The target was an acylphosphatase from Erysipelotrichia, a small enzyme that hydrolyses acyl phosphates. Its site combined a helical face (F17, F19, T20, Y22, R23) with loop residues R11, G14, V15, G16, H64, F65 and M87. All structures and outcomes here were computed, and none was measured.

Target sequence: MVRKYYIFKGRVQGVGFRFTMYREATRLNLTGWVKNLYDGDVEACIQGDEQSINRLLKAMQSGHFIRIESMDVEELEVLPSESSFEMKN

The starting design, an 88-residue minibinder: SKEVERIAKKATKEALALIDKQLPLEEFKKRFEKIKEKVKKEMSGLPKQEKKQVLIIVFFKSKARLEELLKQGKITEKEFLKKLDKID

This is the structural model for those sequences.
Amino acid sequence: MVRKYYIFKGRVQGVGFRFTMYREATRLNLTGWVKNLYDGDVEACIQGDEQSINRLLKAMQSGHFIRIESMDVEELEVLPSESSFEMKN
Amino acid sequence: SKEVERIAKKATKEALALIDKQLPLEEFKKRFEKIKEKVKKEMSGLPKQEKKQVLIIVFFKSKARLEELLKQGKITEKEFLKKLDKID
Repeated sequence: MVRKYYIFKGRVQGVGFRFTMYREATRLNLTGWVKNLYDGDVEACIQGDEQSINRLLKAMQSGHFIRIESMDVEELEVLPSESSFEMKN
Repeated sequence: SKEVERIAKKATKEALALIDKQLPLEEFKKRFEKIKEKVKKEMSGLPKQEKKQVLIIVFFKSKARLEELLKQGKITEKEFLKKLDKID
């Protein structure tokens, strides 16, 4: 069980990134949230099994129109009470 | 739920019909925003998670139709990405 904070850079807004992440994170039993930033980046907190997080990131990179050019990653403390993955504004 | 299915089917039917018209981007944007407003009103009484289910269904069905038009050569990749941005 890990919790990670991401900033995704690239072609990540206007291409269904948040919808795709919500669907895949829910399917993989991950918790957290994803949100568009005003600068064109996407930020997310993703919590759960580390292999499942890696599968999520691989699924995000396999989209024909989603292009993750780089990502910043920070480890956070786990939130044991978090039970869902949320798509924020 | 039956309410999610009803709302999503109605909105999807309208969205796909609009996509099939292959309107110029600004007219497409304007009409798609009206569909979004209708959906927002119809789902206002739903729990938060059910509202998200409606939006996900409409988005992915709309994206799939745009992908089909692209595959058929009816729209360019540039046009596909611009309309995808407006439905995201």

From the binder's third helix, K52, L55, I56, F59 and F60 covered the target's helical face. Binder L70, along with E77, F80 and L81 in the fourth helix, surrounded target F65, while the terminal D88 hydrogen-bonded to the backbone of target G14, V15 and G16. This design was the first reference, the best so far against which a mutant was judged.

The binder with F60Y and L70F was predicted to be a much weaker hit than the reference. F60 had rested on target F19, T20 and R23, and L70 on target F65. Both edits added bulk and may have crowded the interface, but the mutant had no reliable pose to inspect.

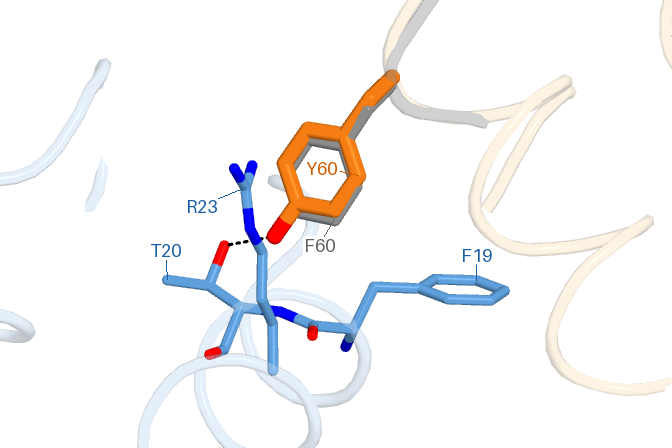
F60Y beside target F19, T20 and R23, with the old side chain gray, the new one orange and target residues blue. Throughout, dashed lines are the polar contacts of just the one model drawn; some don't hold up in repeat predictions, and the text doesn't count them.

Together, Q49F and F59S sharply reduced predicted binding. Q49 had hydrogen-bonded to target Y22, which a phenylalanine side chain cannot do, and F59 had covered target G16 and F19, too much surface for serine. No convincing complex emerged, and either edit could have been responsible.

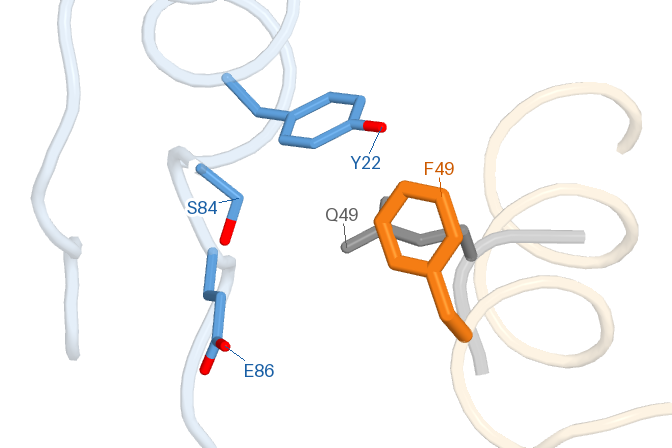
Q49F with target Y22, S84 and E86.

According to the prediction, I56M with F80A made the binder far better at holding the target. M56 kept the isoleucine's contacts with target F19 and Y22 and also reached R23, as a longer, flexible chain could. A80 still touched target F65, which now met binder K63 and E67 instead of L70 and E77, suggesting that the smaller residue let that ring settle differently. Binder K52 picked up target M87, and K48 lost its salt bridge to target E86. The credit could not be divided, and both edits entered the reference.

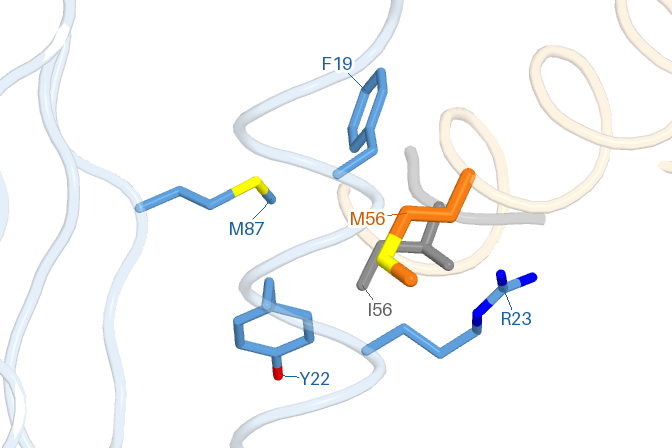
I56M among target F19, Y22, R23 and M87.

F60Y alone performed much worse than the reference in the model. The phenylalanine had lain against target F19 and R23, but tyrosine kept only R23, and binder K52 lost target M87. The added hydroxyl probably suited this snug, largely nonpolar spot poorly, displacing the ring from F19.

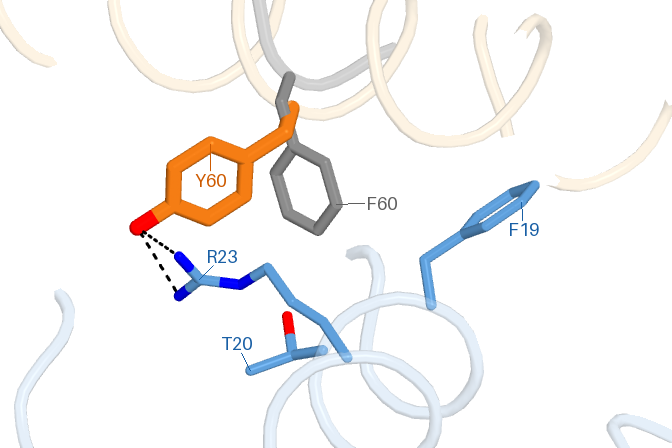
F60Y near target F19, T20 and R23.

The predicted outcome for F59W with E67Y was a heavy loss. F59 had fitted against target G16 and F19, and E67 against target F65. The larger rings may have lacked room, though without a trustworthy pose that remained a guess.

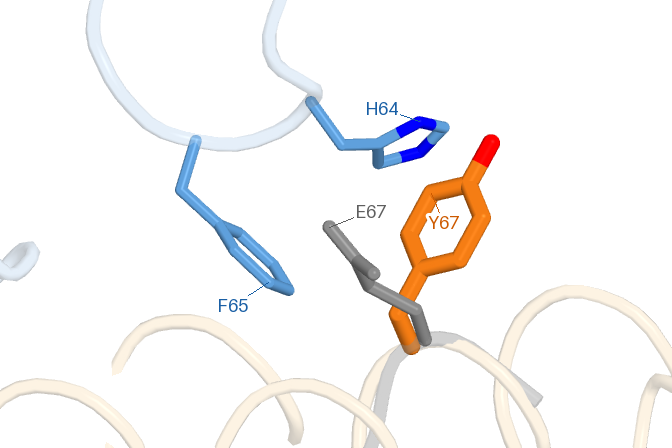
E67Y near target H64 and F65, with the mutant laid onto the earlier design's pose.

The binder with K52L came out as a stronger predicted hit and became the reference. Lysine had touched target Y22 and M87 and formed a salt bridge with E86, whereas leucine sat against both F19 and Y22. Covering those rings with a nonpolar side chain was apparently worth more than a presumably exposed charge pair.

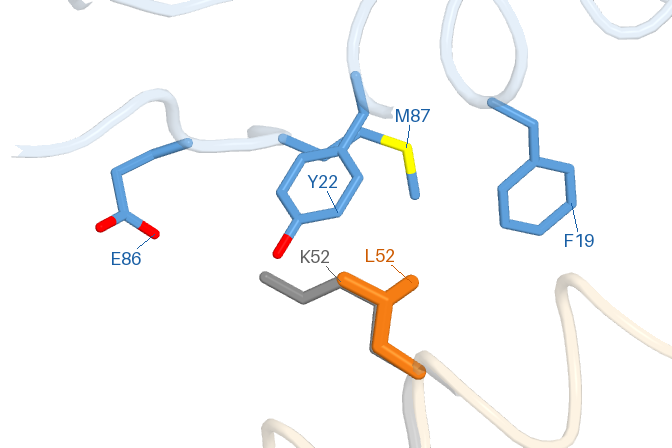
K52L with target F19, Y22, E86 and M87.

What L52I and F60I did was cut modelled binding steeply. I52 held target Y22 but lost F19, and I60 held R23 but lost F19 and T20. Binder F59 gained target V15 and E67 bonded to the backbone of target H64, while D85 lost its backbone hydrogen bond to target G14. Isoleucine is hydrophobic too, so its shape, branched close to the backbone, was the likelier problem.

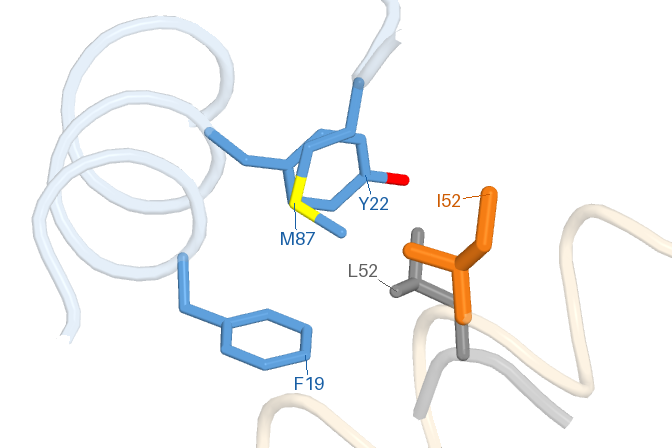
L52I beside target F19, Y22 and M87.

E67K with D88H left the binder far worse at holding the target, by the prediction. K67 lay against target H64 and F65 just as glutamate had. H88 still touched target G14 but lost the hydrogen bonds to the G14–G16 backbone, and a new one from binder K63 to target V15 did not compensate. Such loops in acylphosphatases cradle phosphate with their backbone NH groups, so losing the carboxylate was the more plausible cause.

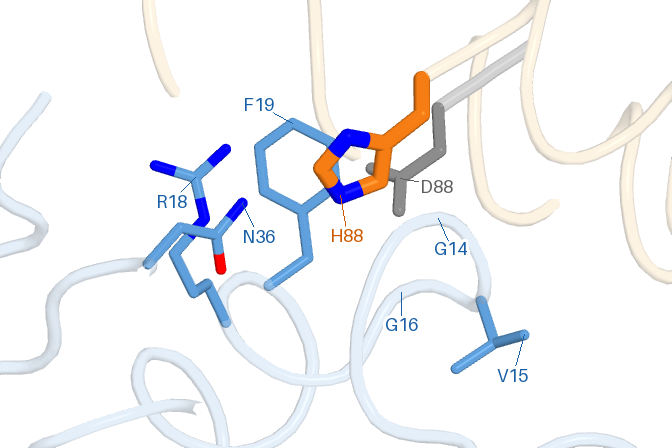
D88H with target G14, V15, G16, R18, F19 and N36.

The form carrying K71L, E77Y and L81D fell well below the reference in predicted binding. L71 reached target H64, where lysine had made no lasting contact. Y77 gave up the salt bridge that E77 by now made with target R11, instead bonding to the H64 backbone and touching F65. D81 took over that bridge but lost leucine's packing against target R11 and F65. Placing a charge beside F65 may have outweighed the new contacts.

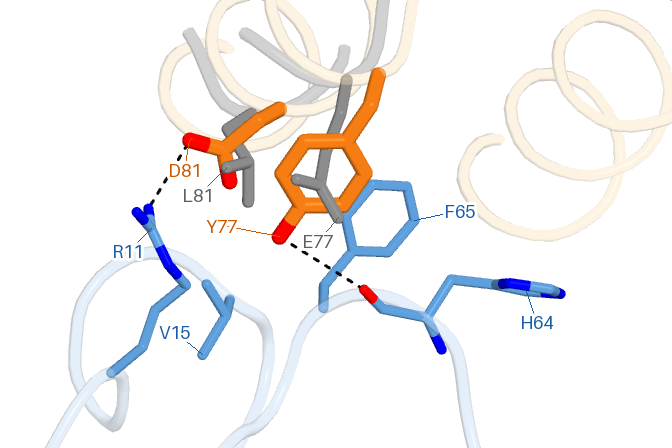
E77Y and L81D among target R11, V15, H64 and F65.

For E77R with L84Q, the computed result was a large loss. Arginine put a positive charge where E77 had paired with target R11, and glutamine put a polar amide where L84 had covered target V15 and F65. Either could have hurt, and the model found no dependable pose.

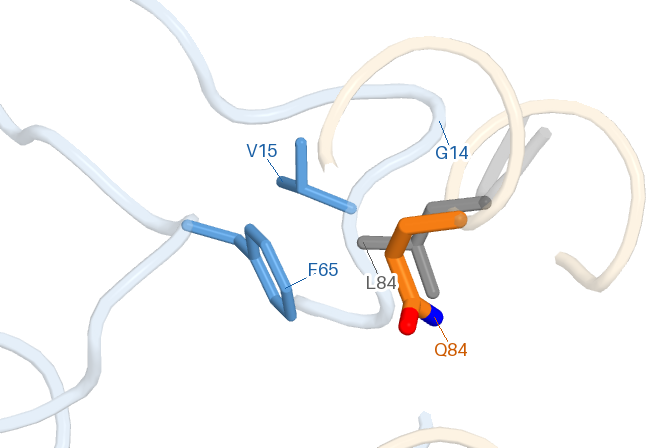
L84Q near target G14, V15 and F65.

With L52K, M56I and D88M, the binder was expected to be a far weaker hit. Restoring lysine recovered the bridge to target E86 but gave up F19, and restoring isoleucine gave up target R23. M88 touched target G14, G16 and F19 but lacked the aspartate's hydrogen bonds to the loop. Given those two reversions, the cost of D88M itself was unclear.

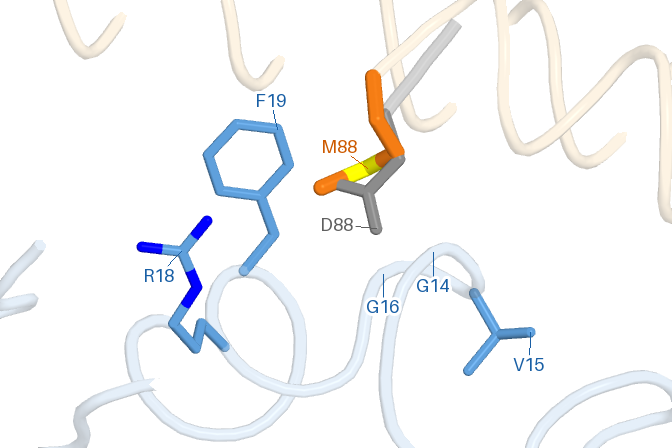
D88M beside target G14, V15, G16, R18 and F19.

M56D, F60E and E77K together greatly reduced predicted binding. Acids replaced the side chains that had covered target F19, T20, Y22 and R23 between them, and lysine replaced the acidic partner of target R11. Lost nonpolar packing and charge repulsion were both plausible, but the pose was too uncertain to tell.

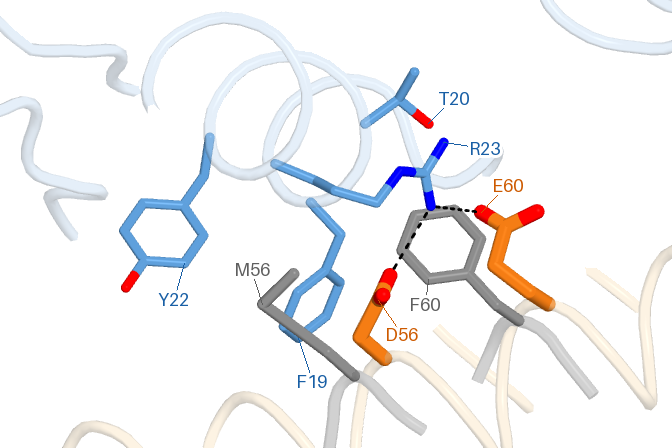
F60E and M56D with target F19, T20, Y22 and R23.

The model rated the binder with F59S and L81W much worse at holding the target. Serine removed the ring that had lain on target G16 and F19, while tryptophan enlarged a residue already against target R11 and F65. A gap at one spot or crowding at the other might have been responsible, though no credible pose showed either.

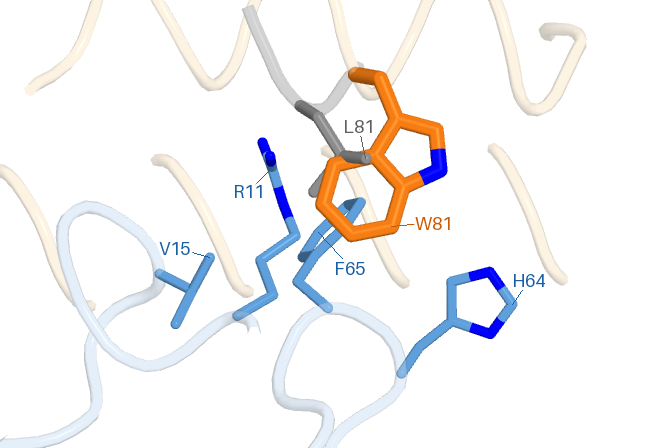
L81W near target R11, V15, H64 and F65.

M56D with F60E, this time retaining E77, performed far worse than the reference in the prediction. Both acids formed salt bridges with target R23, but both lost F19, as did binder L52, and their contacts with target Y22 and T20 went too. Pairing with the arginine seemed a poor exchange for burying the aromatic patch.

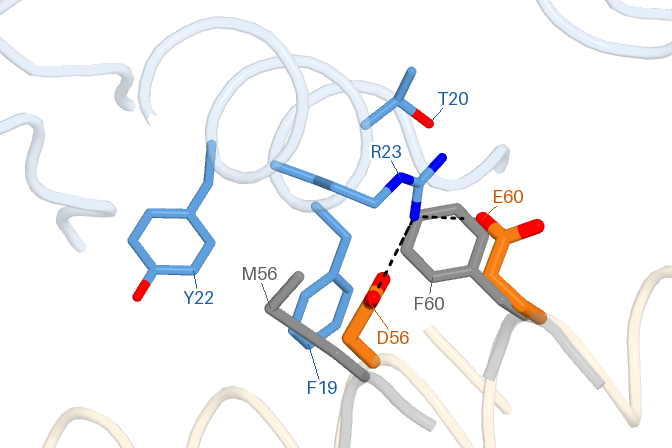
F60E and M56D around target R23, with F19, T20 and Y22.

The modelled outcome for M56W with D85N was a substantial loss. W56 kept target F19 and R23 but lost Y22, and binder L52 came off F19, as if the bulky ring had pushed the surfaces apart. N85 only grazed target G14, losing the backbone hydrogen bond that D85 had made. The two effects could not be separated.

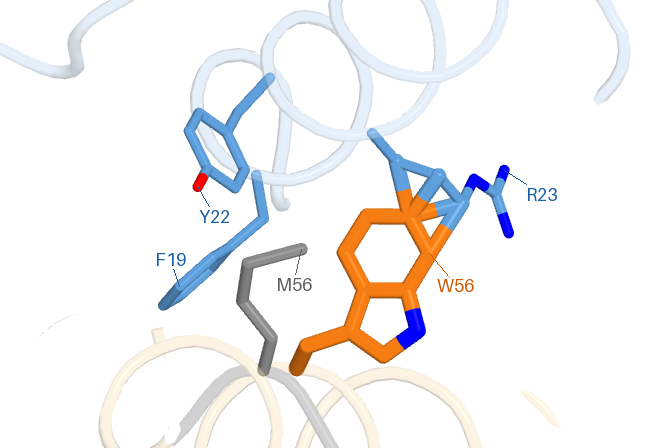
M56W against target F19, Y22 and R23.

The binder with L55K, K63A and K83R was a stronger predicted hit, and all three edits were kept. L55 had only brushed target F19, whereas K55 lay against it, probably through its long aliphatic stem. A63 gave up most of the lysine's contact with target F65, and residue 83 had no persistent target contact before or after. Binder F59 also gained target V15. Better coverage of F19 may have helped, but no edit was tested alone.

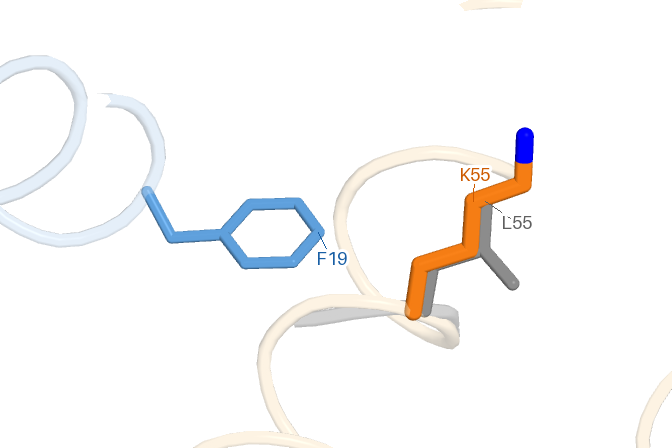
L55K beside target F19.

That mutant was the best overall, with a confidently modelled interface and far better predicted binding than the start. It carried K52L, L55K, I56M, K63A, F80A and K83R.

Final sequence: SKEVERIAKKATKEALALIDKQLPLEEFKKRFEKIKEKVKKEMSGLPKQEKLQVKMIVFFKSAARLEELLKQGKITEKEALKRLDKID

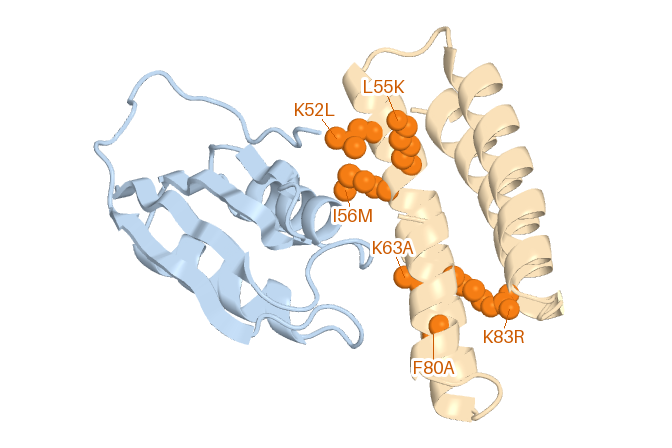
The final complex, with the target pale blue, the binder pale orange and side chains that differ from the start as orange spheres.

Above all, the predictions favored close, nonpolar coverage of target F19 and its neighbours Y22 and R23. That meant leucine at binder position 52, flexible methionine at 56 and phenylalanine at 59 and 60, with the K55 stem alongside and Q49 hydrogen-bonding to Y22. Around target F65, they favored a small residue at binder position 80 and leucines at 81 and 84, with E67 and L70 against target H64. The polar anchors were binder E77, paired with target R11, the D85 backbone, bonded to target G14, and the D88 carboxylate in the G14–G16 loop.

The predictions disfavored a hydroxyl on the ring at binder position 60 and trading aromatic packing for salt bridges to target R23. Mutants with tryptophan at 56, 59 or 81, serine at 59, isoleucine at both 52 and 60, or no acid at 77 or 88 also fared badly. Only F60Y and K52L were tested singly, so the other preferences were inferred from combined edits and modelled contacts.